Scientist: The target is a bacterial DUF6985 domain-containing protein, with this sequence: MINELNISIWERAFLLPVEYDCYDDEVITDAQKSAVKMLAMHPEWIVSAKEQVERFCREEVLVDSENNKKDNIFSYIKPDYLFVKRDDHPRVAIMCKYRYDIEHGLAVVFSADGNISVGPQDIIL

The starting design is an 89-residue minibinder: SEEDEEDDEGLTPEEREERYARRQRDALAYIKRLKRLLDIGASTQLVERALGDVEREMAAAGEATPEVAALYLEVMAQYEARRRRLRAQ

Colleague: Every structure and effect on binding here is a prediction, presumably a reasonable guess, and none has been measured.

Scientist: What does A29Y do in the binder's first helix?

Colleague: It is predicted to be very damaging. In the parent, A29 rests against the target's I102 and E103, but with tyrosine there, no reliable bound arrangement emerges. Alanine has only a methyl group, so the likely explanation is that the helix lies too close to this target loop to admit an aromatic ring.

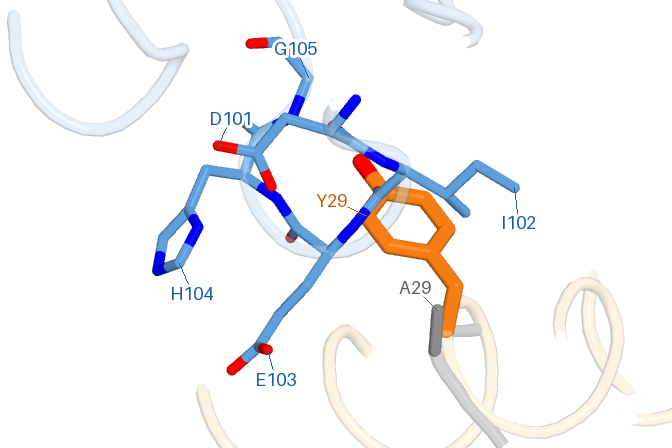
A29Y laid onto the parent's pose near target residues D101 to G105, with the old side chain in gray, the new one in orange and the target's residues in blue. Dashes in these pictures mark polar contacts in a single prediction; the text follows the consensus of the predictions, so the two can differ.

Scientist: And I40V, at the end of that helix?

Colleague: That is expected to reduce affinity. The binder's I40 only grazes the target's L125, and the shorter valine makes no lasting contact. The binder's L37 settles against L125 instead, apparently without making up the difference. Such a faint lost contact doesn't fully explain the result.

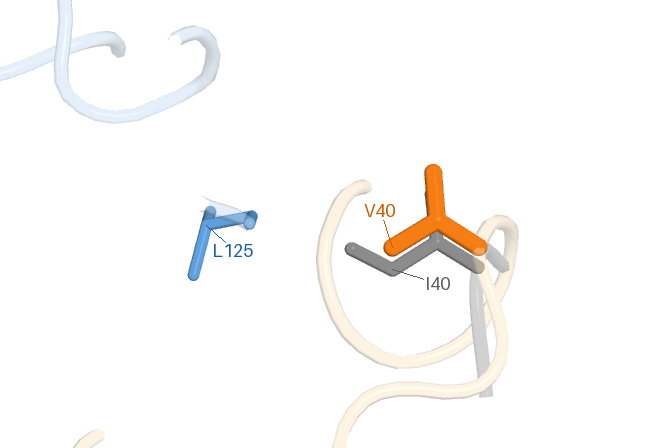
I40V beside the target's L125.

Scientist: What about A29S?

Colleague: Serine is predicted to be tolerated, with no real change from the parent. It keeps the contact with the target's I102, though it loses the one with E103. Since serine is hardly larger than alanine, this supports the idea that size matters at this position and that a little polarity is acceptable.

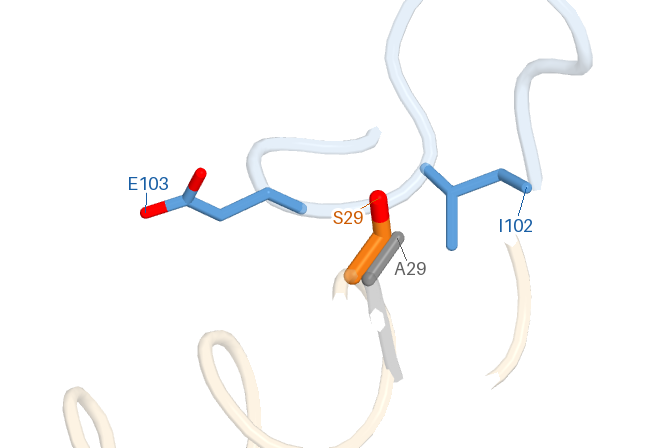
A29S with the target's I102 and E103.

Scientist: How does Y30A fare, one residue along?

Colleague: A large drop in affinity is expected. The binder's Y30 lies against the target's K97 and I102, where its ring can cover the hydrocarbon part of the lysine and the branched isoleucine. Alanine holds neither. Farther off, the binder's S43 leaves the target's Y23, while its L37 gains L125. I infer that the tyrosine supplies important nonpolar packing.

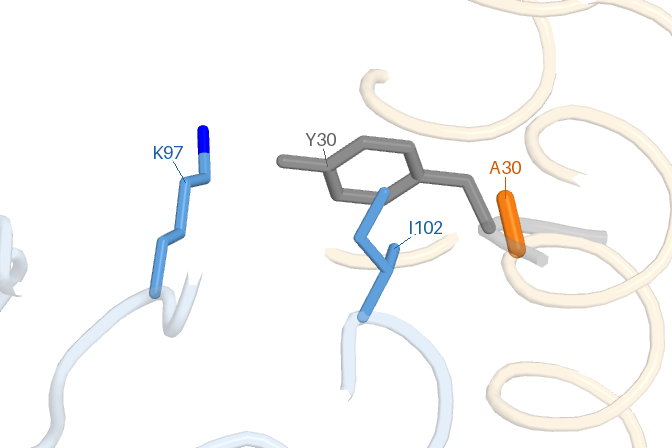
Y30A with the target's K97 and I102.

Scientist: What happens with K32E, a charge reversal in the first helix?

Colleague: The prediction is that it is harmful. The binder's K32 lies along the target's E103. Glutamate still touches that residue, but it puts two negative charges close together. That repulsion probably outweighs a contact gained elsewhere, between the binder's L46 and the target's E19.

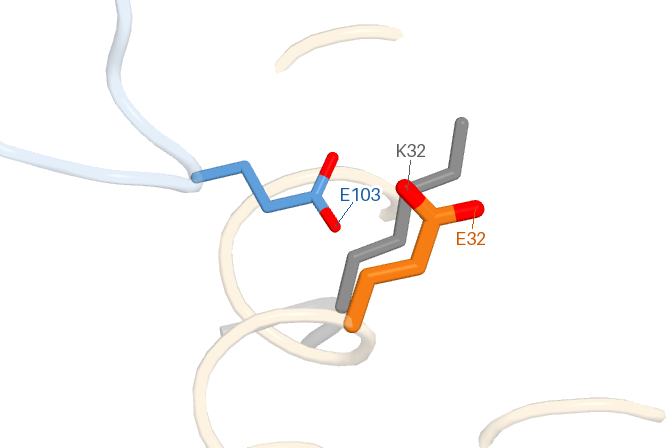
K32E next to the target's E103.

Scientist: How about Y30R+L46F, with one mutation in each of the first two helices?

Colleague: Together they are expected to reduce affinity sharply. Arginine at 30 still reaches the target's K97 and I102, but it replaces an aromatic ring with a positive charge beside a lysine. The binder's L46 sits against the target's Y81 and F83, whereas phenylalanine keeps F83 and trades Y81 for M95 and L125. The binder's R36 also loses E103, and its S43 loses Y23. Removing the tyrosine is a plausible cause given Y30A, but the two mutations can't be separated.

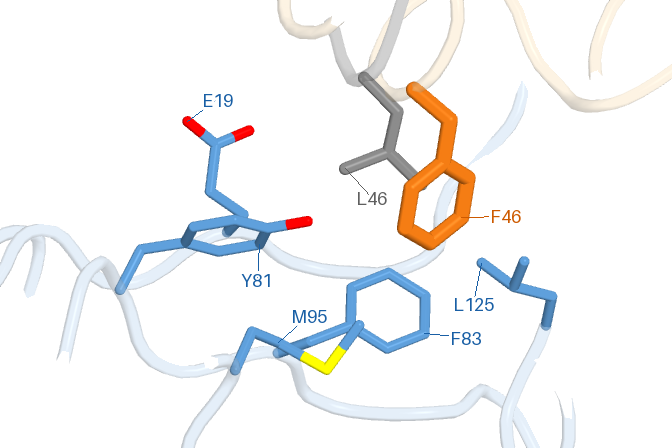
L46F among the target's E19, Y81, F83, M95 and L125.

Scientist: And R33H+L46S, in the same two helices?

Colleague: This pair is predicted to be harmless, though no improvement. Histidine at 33 stays against the target's E103 and exchanges the arginine's hydrogen bond to Q121 for one to the E103 backbone. Serine at 46 gives up the target's Y81 and F83 and hydrogen-bonds to E19, which the binder's S43 and Q45 now engage too. Meanwhile, the binder's R49 loses its salt bridge to D80, R36 its packing with E103, and S43 its contact with Y23. The new polar contacts may roughly offset the losses.

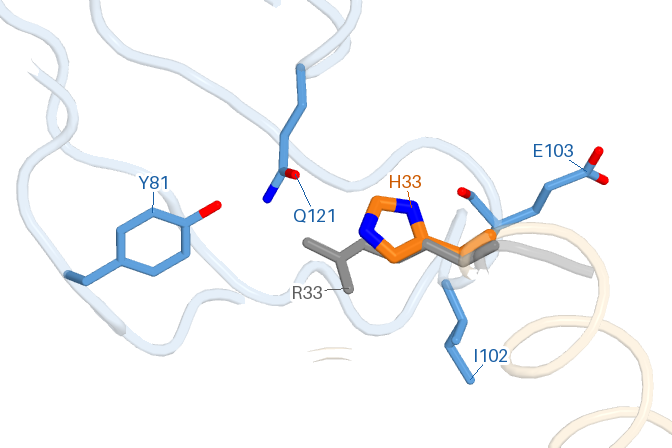
R33H with the target's Y81, I102, E103 and Q121.

Scientist: What comes of A29D+G41W?

Colleague: It is predicted to be severely damaging. Aspartate at 29 touches the target's I102 but no longer E103, whose charge it shares. Tryptophan at 41, in the loop after the first helix, keeps the glycine's backbone hydrogen bond to the target's Y23. However, the binder shifts on the target, and its S43 comes away from Y23. Either an acid in a tight spot or a bulky residue in a turn that suits glycine could be responsible.

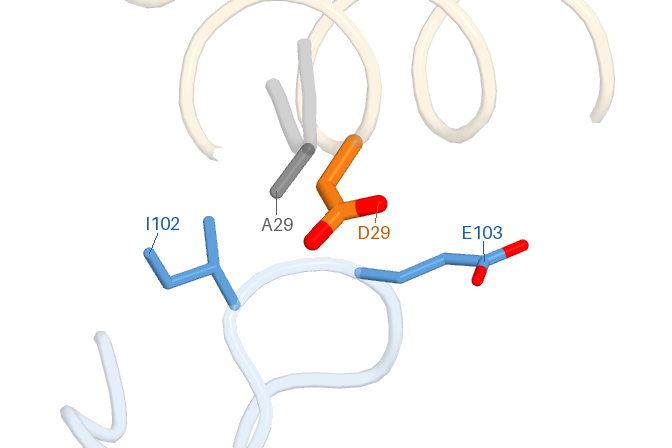
A29D with the target's I102 and E103.

Scientist: What is the effect of R33K+L37P, both in the first helix?

Colleague: Affinity is expected to stay about the same. Lysine at 33 remains against the target's E103 without the hydrogen bond to Q121, and proline at 37 loses the leucine's slight touch on L125. The binder's I40 takes up L125, while its Q45 meets the target's E19 and hydrogen-bonds to the Y20 backbone. Proline usually disrupts a helix, so its position near the end may limit the cost.

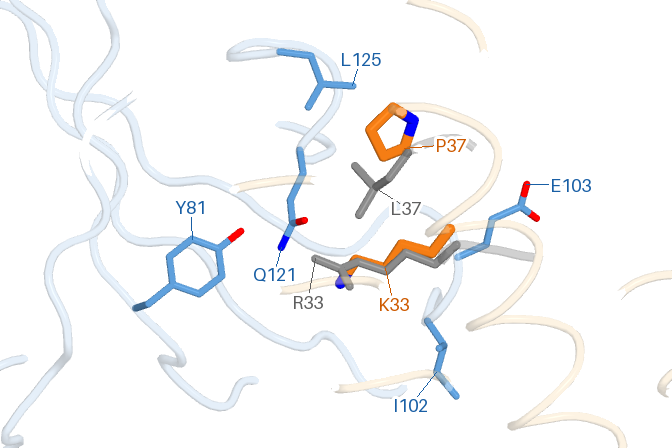
R33K and L37P with the target's Y81, I102, E103, Q121 and L125.

Scientist: And the neighbouring pair K32V+R33K?

Colleague: It is predicted to be tolerated, without a gain. Both new side chains lie against the target's E103, and this time the lysine keeps the hydrogen bond to Q121. The binder's R36 forms a salt bridge with E103, its L37 and I40 both meet L125, and its A29 loses E103. Compared with K32E, this suggests that position 32 can do without a positive charge, at least in this pairing, but is poorly suited to a negative one.

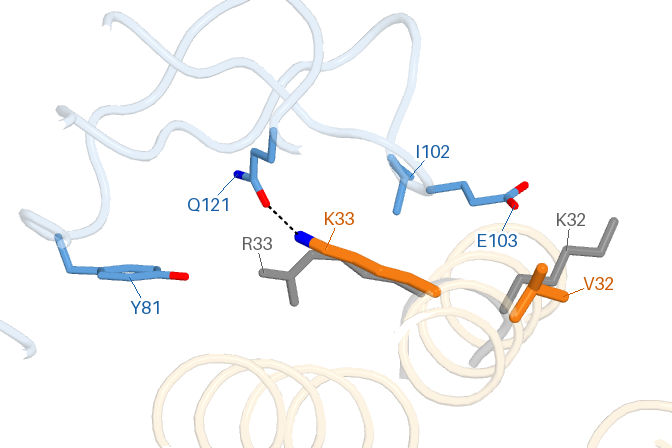
K32V and R33K with the target's Y81, I102, E103 and Q121.

Scientist: What does R56H do in the second helix?

Colleague: Little change in affinity is expected. The binder's R56 puts a positive charge near the target's K97, and histidine removes that pairing without forming a lasting contact. The binder's A29 also slips off E103. Perhaps the repulsion is mild to begin with, since long, flexible side chains can move apart.

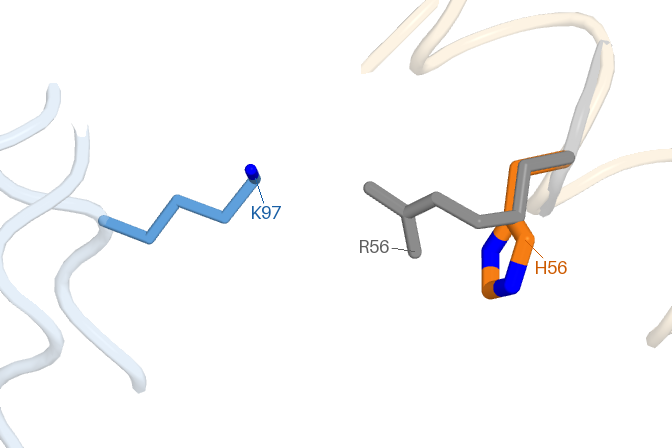
R56H near the target's K97.

Scientist: And Q89A, at the binder's C-terminus?

Colleague: That one is predicted to be harmless and to leave binding much as it is. The glutamine only brushes the target's D24, and alanine has no persistent partner. A chain end with so little contact probably contributes little.

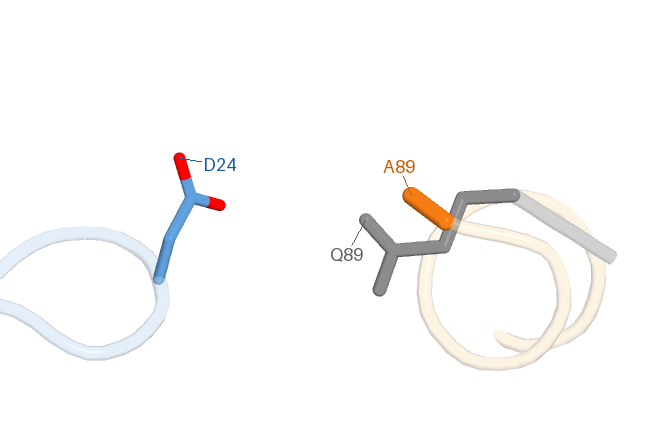
Q89A near the target's D24.

Scientist: How does I40Y+D53Y turn out?

Colleague: The two tyrosines together are predicted to be very harmful. The one at 40 makes fuller contact with the target's L125. The one at 53, in the second helix, lies against the target's D80 and K97 and hydrogen-bonds to D80. This relieves the aspartate's like-charge pairing with D80 but sacrifices its salt bridge to K97. The binder's R33 and L37 gain packing with Q121 and L125 respectively, yet its Y30 loses K97. Disturbing both of those K97 interactions may be the cost, though neither mutation is isolated.

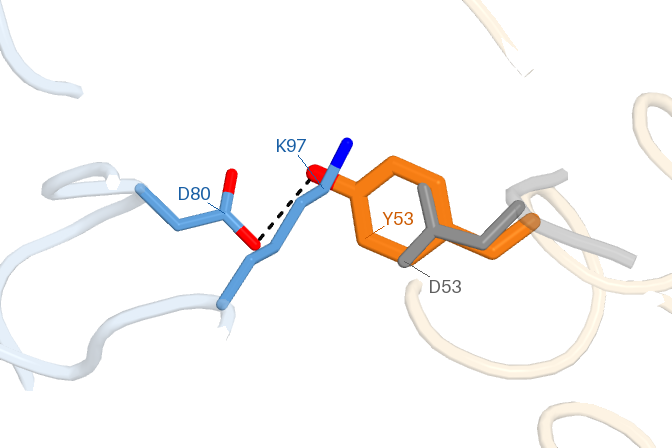
D53Y with the target's D80 and K97.

Scientist: What about two phenylalanines, L37F+Q45F?

Colleague: They are expected to leave affinity essentially unchanged. At 37, the ring only skims the target's Y81, Q121 and L125. At 45, early in the second helix, it turns the glutamine's faint contacts with E19 and Y20 into packing against P17, E19 and Y81. Hydrogen bonds appear from the binder's S43 to E19 and from its R49 to the D80 backbone. In the first helix, however, A29 loses the target's E103, Y30 loses K97, and R33 loses its bond to Q121. Gains on one helix seem to cancel losses on the other.

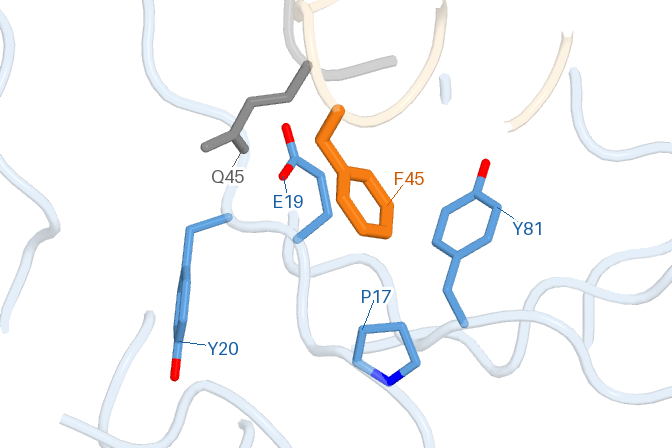
Q45F with the target's P17, E19, Y20 and Y81.

Scientist: What happens with A29V+R49G?

Colleague: This variant is predicted to be highly damaging, and it yields no dependable complex. In the parent, R49 lies against the target's E19 and Y81 and forms salt bridges with E19 and D80. Glycine can do none of that, and it tends to destabilize helices. Valine also adds branching where A29 sits close to the target's I102 and E103. Either change could be enough.

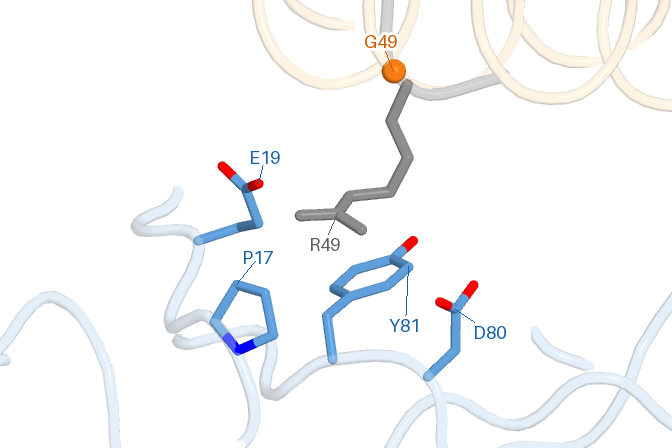
R49G laid onto the parent's pose, with the target's P17, E19, D80 and Y81.

Scientist: And S43P, in the loop just before the second helix?

Colleague: Proline here is expected to enhance affinity. The serine touches the target's Y23, while proline sits against D21. The binder's I40 now rests on the target's L125, and its L46 adds E19. Proline restricts the backbone and often fits well at the start of a helix, so it may hold this corner in a shape that suits the target. This variant becomes the parent.

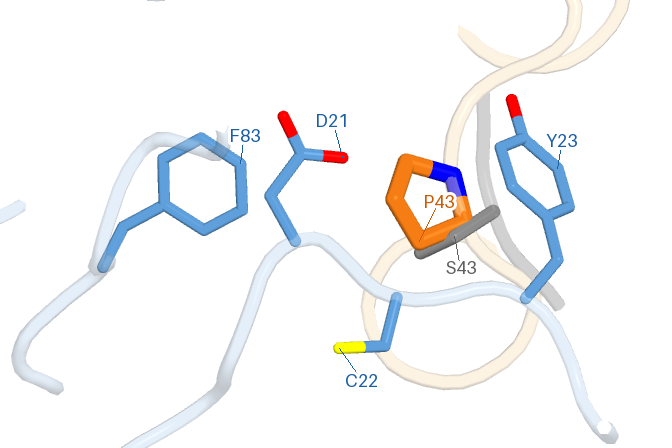
S43P with the target's D21, C22, Y23 and F83.

Scientist: On that parent, what does L37I+L46I do?

Colleague: Both swaps together are predicted to be tolerated, with no advantage. The binder's L37 lies against the target's L125 in this parent, and isoleucine makes a lighter contact. At 46, isoleucine keeps the target's E19, Y81 and F83. The binder's A29 loses E103. Preserving size and nonpolar character seems sufficient here, despite the different branching.

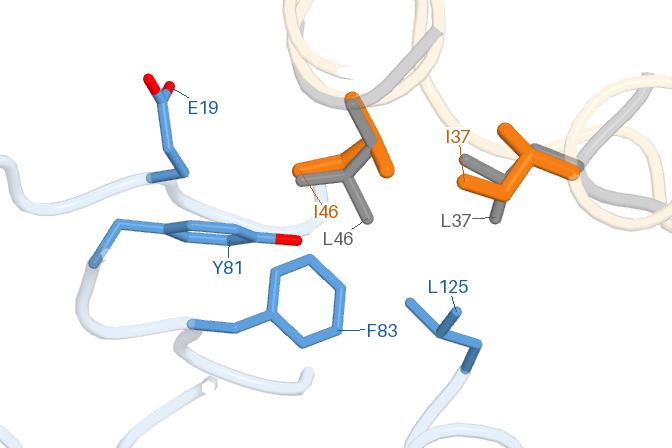
L37I and L46I with the target's E19, Y81, F83 and L125.

Scientist: How about D26E, in the first helix?

Colleague: No appreciable change in affinity is expected. Both acids lean against the target's I102. That side chain has no charge to pair with, so the contact presumably depends on the carbon atoms that either residue provides.

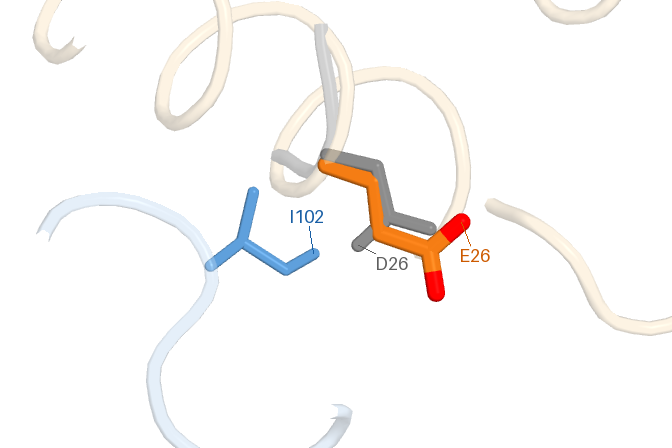
D26E against the target's I102.

Scientist: What is the outcome of E3F+Q45N?

Colleague: The combination is predicted to be advantageous. The binder's E3, in the acidic N-terminal tail, has no lasting contact, whereas phenylalanine nestles among the target's S75, Y76, I77, K78, K97, Y98 and R99. Next to it, the binder's E2 gains a salt bridge with K97. Asparagine at 45 keeps the glutamine's hydrogen bond to the target's Y20 backbone and also touches and hydrogen-bonds to E19. The ring may anchor an otherwise loose tail, but the asparagine could contribute as well. Both mutations are carried forward.

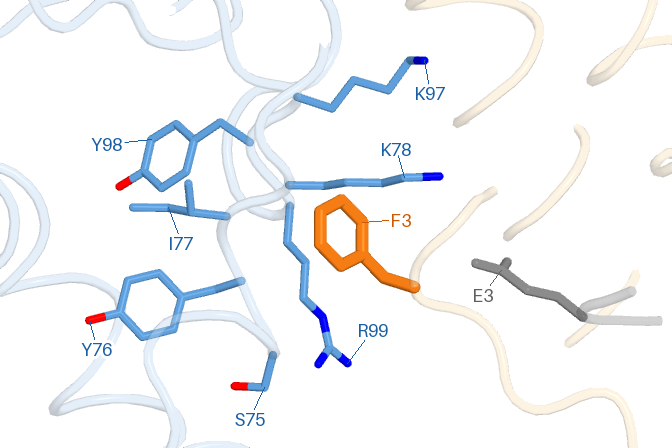
E3F, with the old binder laid onto the new pose, among the target's S75, Y76, I77, K78, K97, Y98 and R99.

Scientist: Which design comes out best overall?

Colleague: The one carrying E3F+S43P+Q45N, which is expected to bind more tightly than the starting design and has a confidently predicted interface. Its sequence is: SEFDEEDDEGLTPEEREERYARRQRDALAYIKRLKRLLDIGAPTNLVERALGDVEREMAAAGEATPEVAALYLEVMAQYEARRRRLRAQ

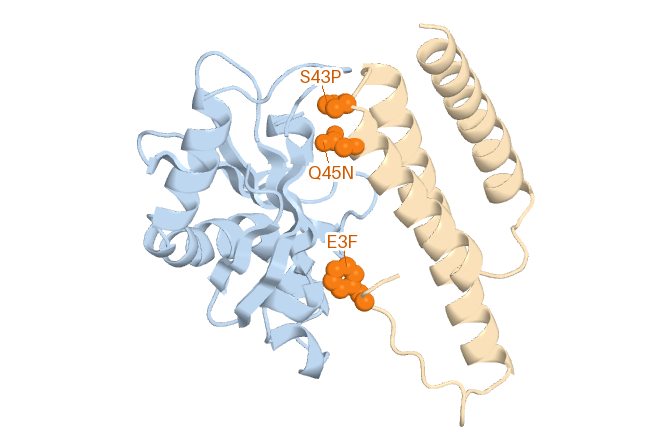
The final complex, with the target in pale blue, the binder in pale orange and the side chains that differ from the start as orange spheres.

Scientist: So what does this target want from a binder?

Colleague: On the first helix, the predictions favor a small residue at 29, alanine or serine, against the target's I102, and tyrosine at 30 covering K97 and I102. Around the target's E103, they favor positive or neutral side chains, as at binder positions 32, 33 and 36. Isoleucine is preferred to valine at 40, near the target's L125.

In the following loop and second helix, they favor proline at 43, against the target's D21 and Y23, and accept leucine or isoleucine at 46, against Y81 and F83. The best design also keeps G41, R49 bridging the target's E19 and D80, and D53 pairing with K97, although the evidence for each comes from double mutations. Phenylalanine at 3, in the patch around the target's Y76 and Y98, and asparagine at 45, bonded to E19 and Y20, are favored as a pair. Positions 26, 37, 56 and 89 appear more forgiving.

The changes to avoid, by these predictions, are bulk at 29, loss of the ring at 30 and an acid at 32 facing the target's E103. Adding contacts at the expense of the existing interactions with K97 also looks like a poor trade.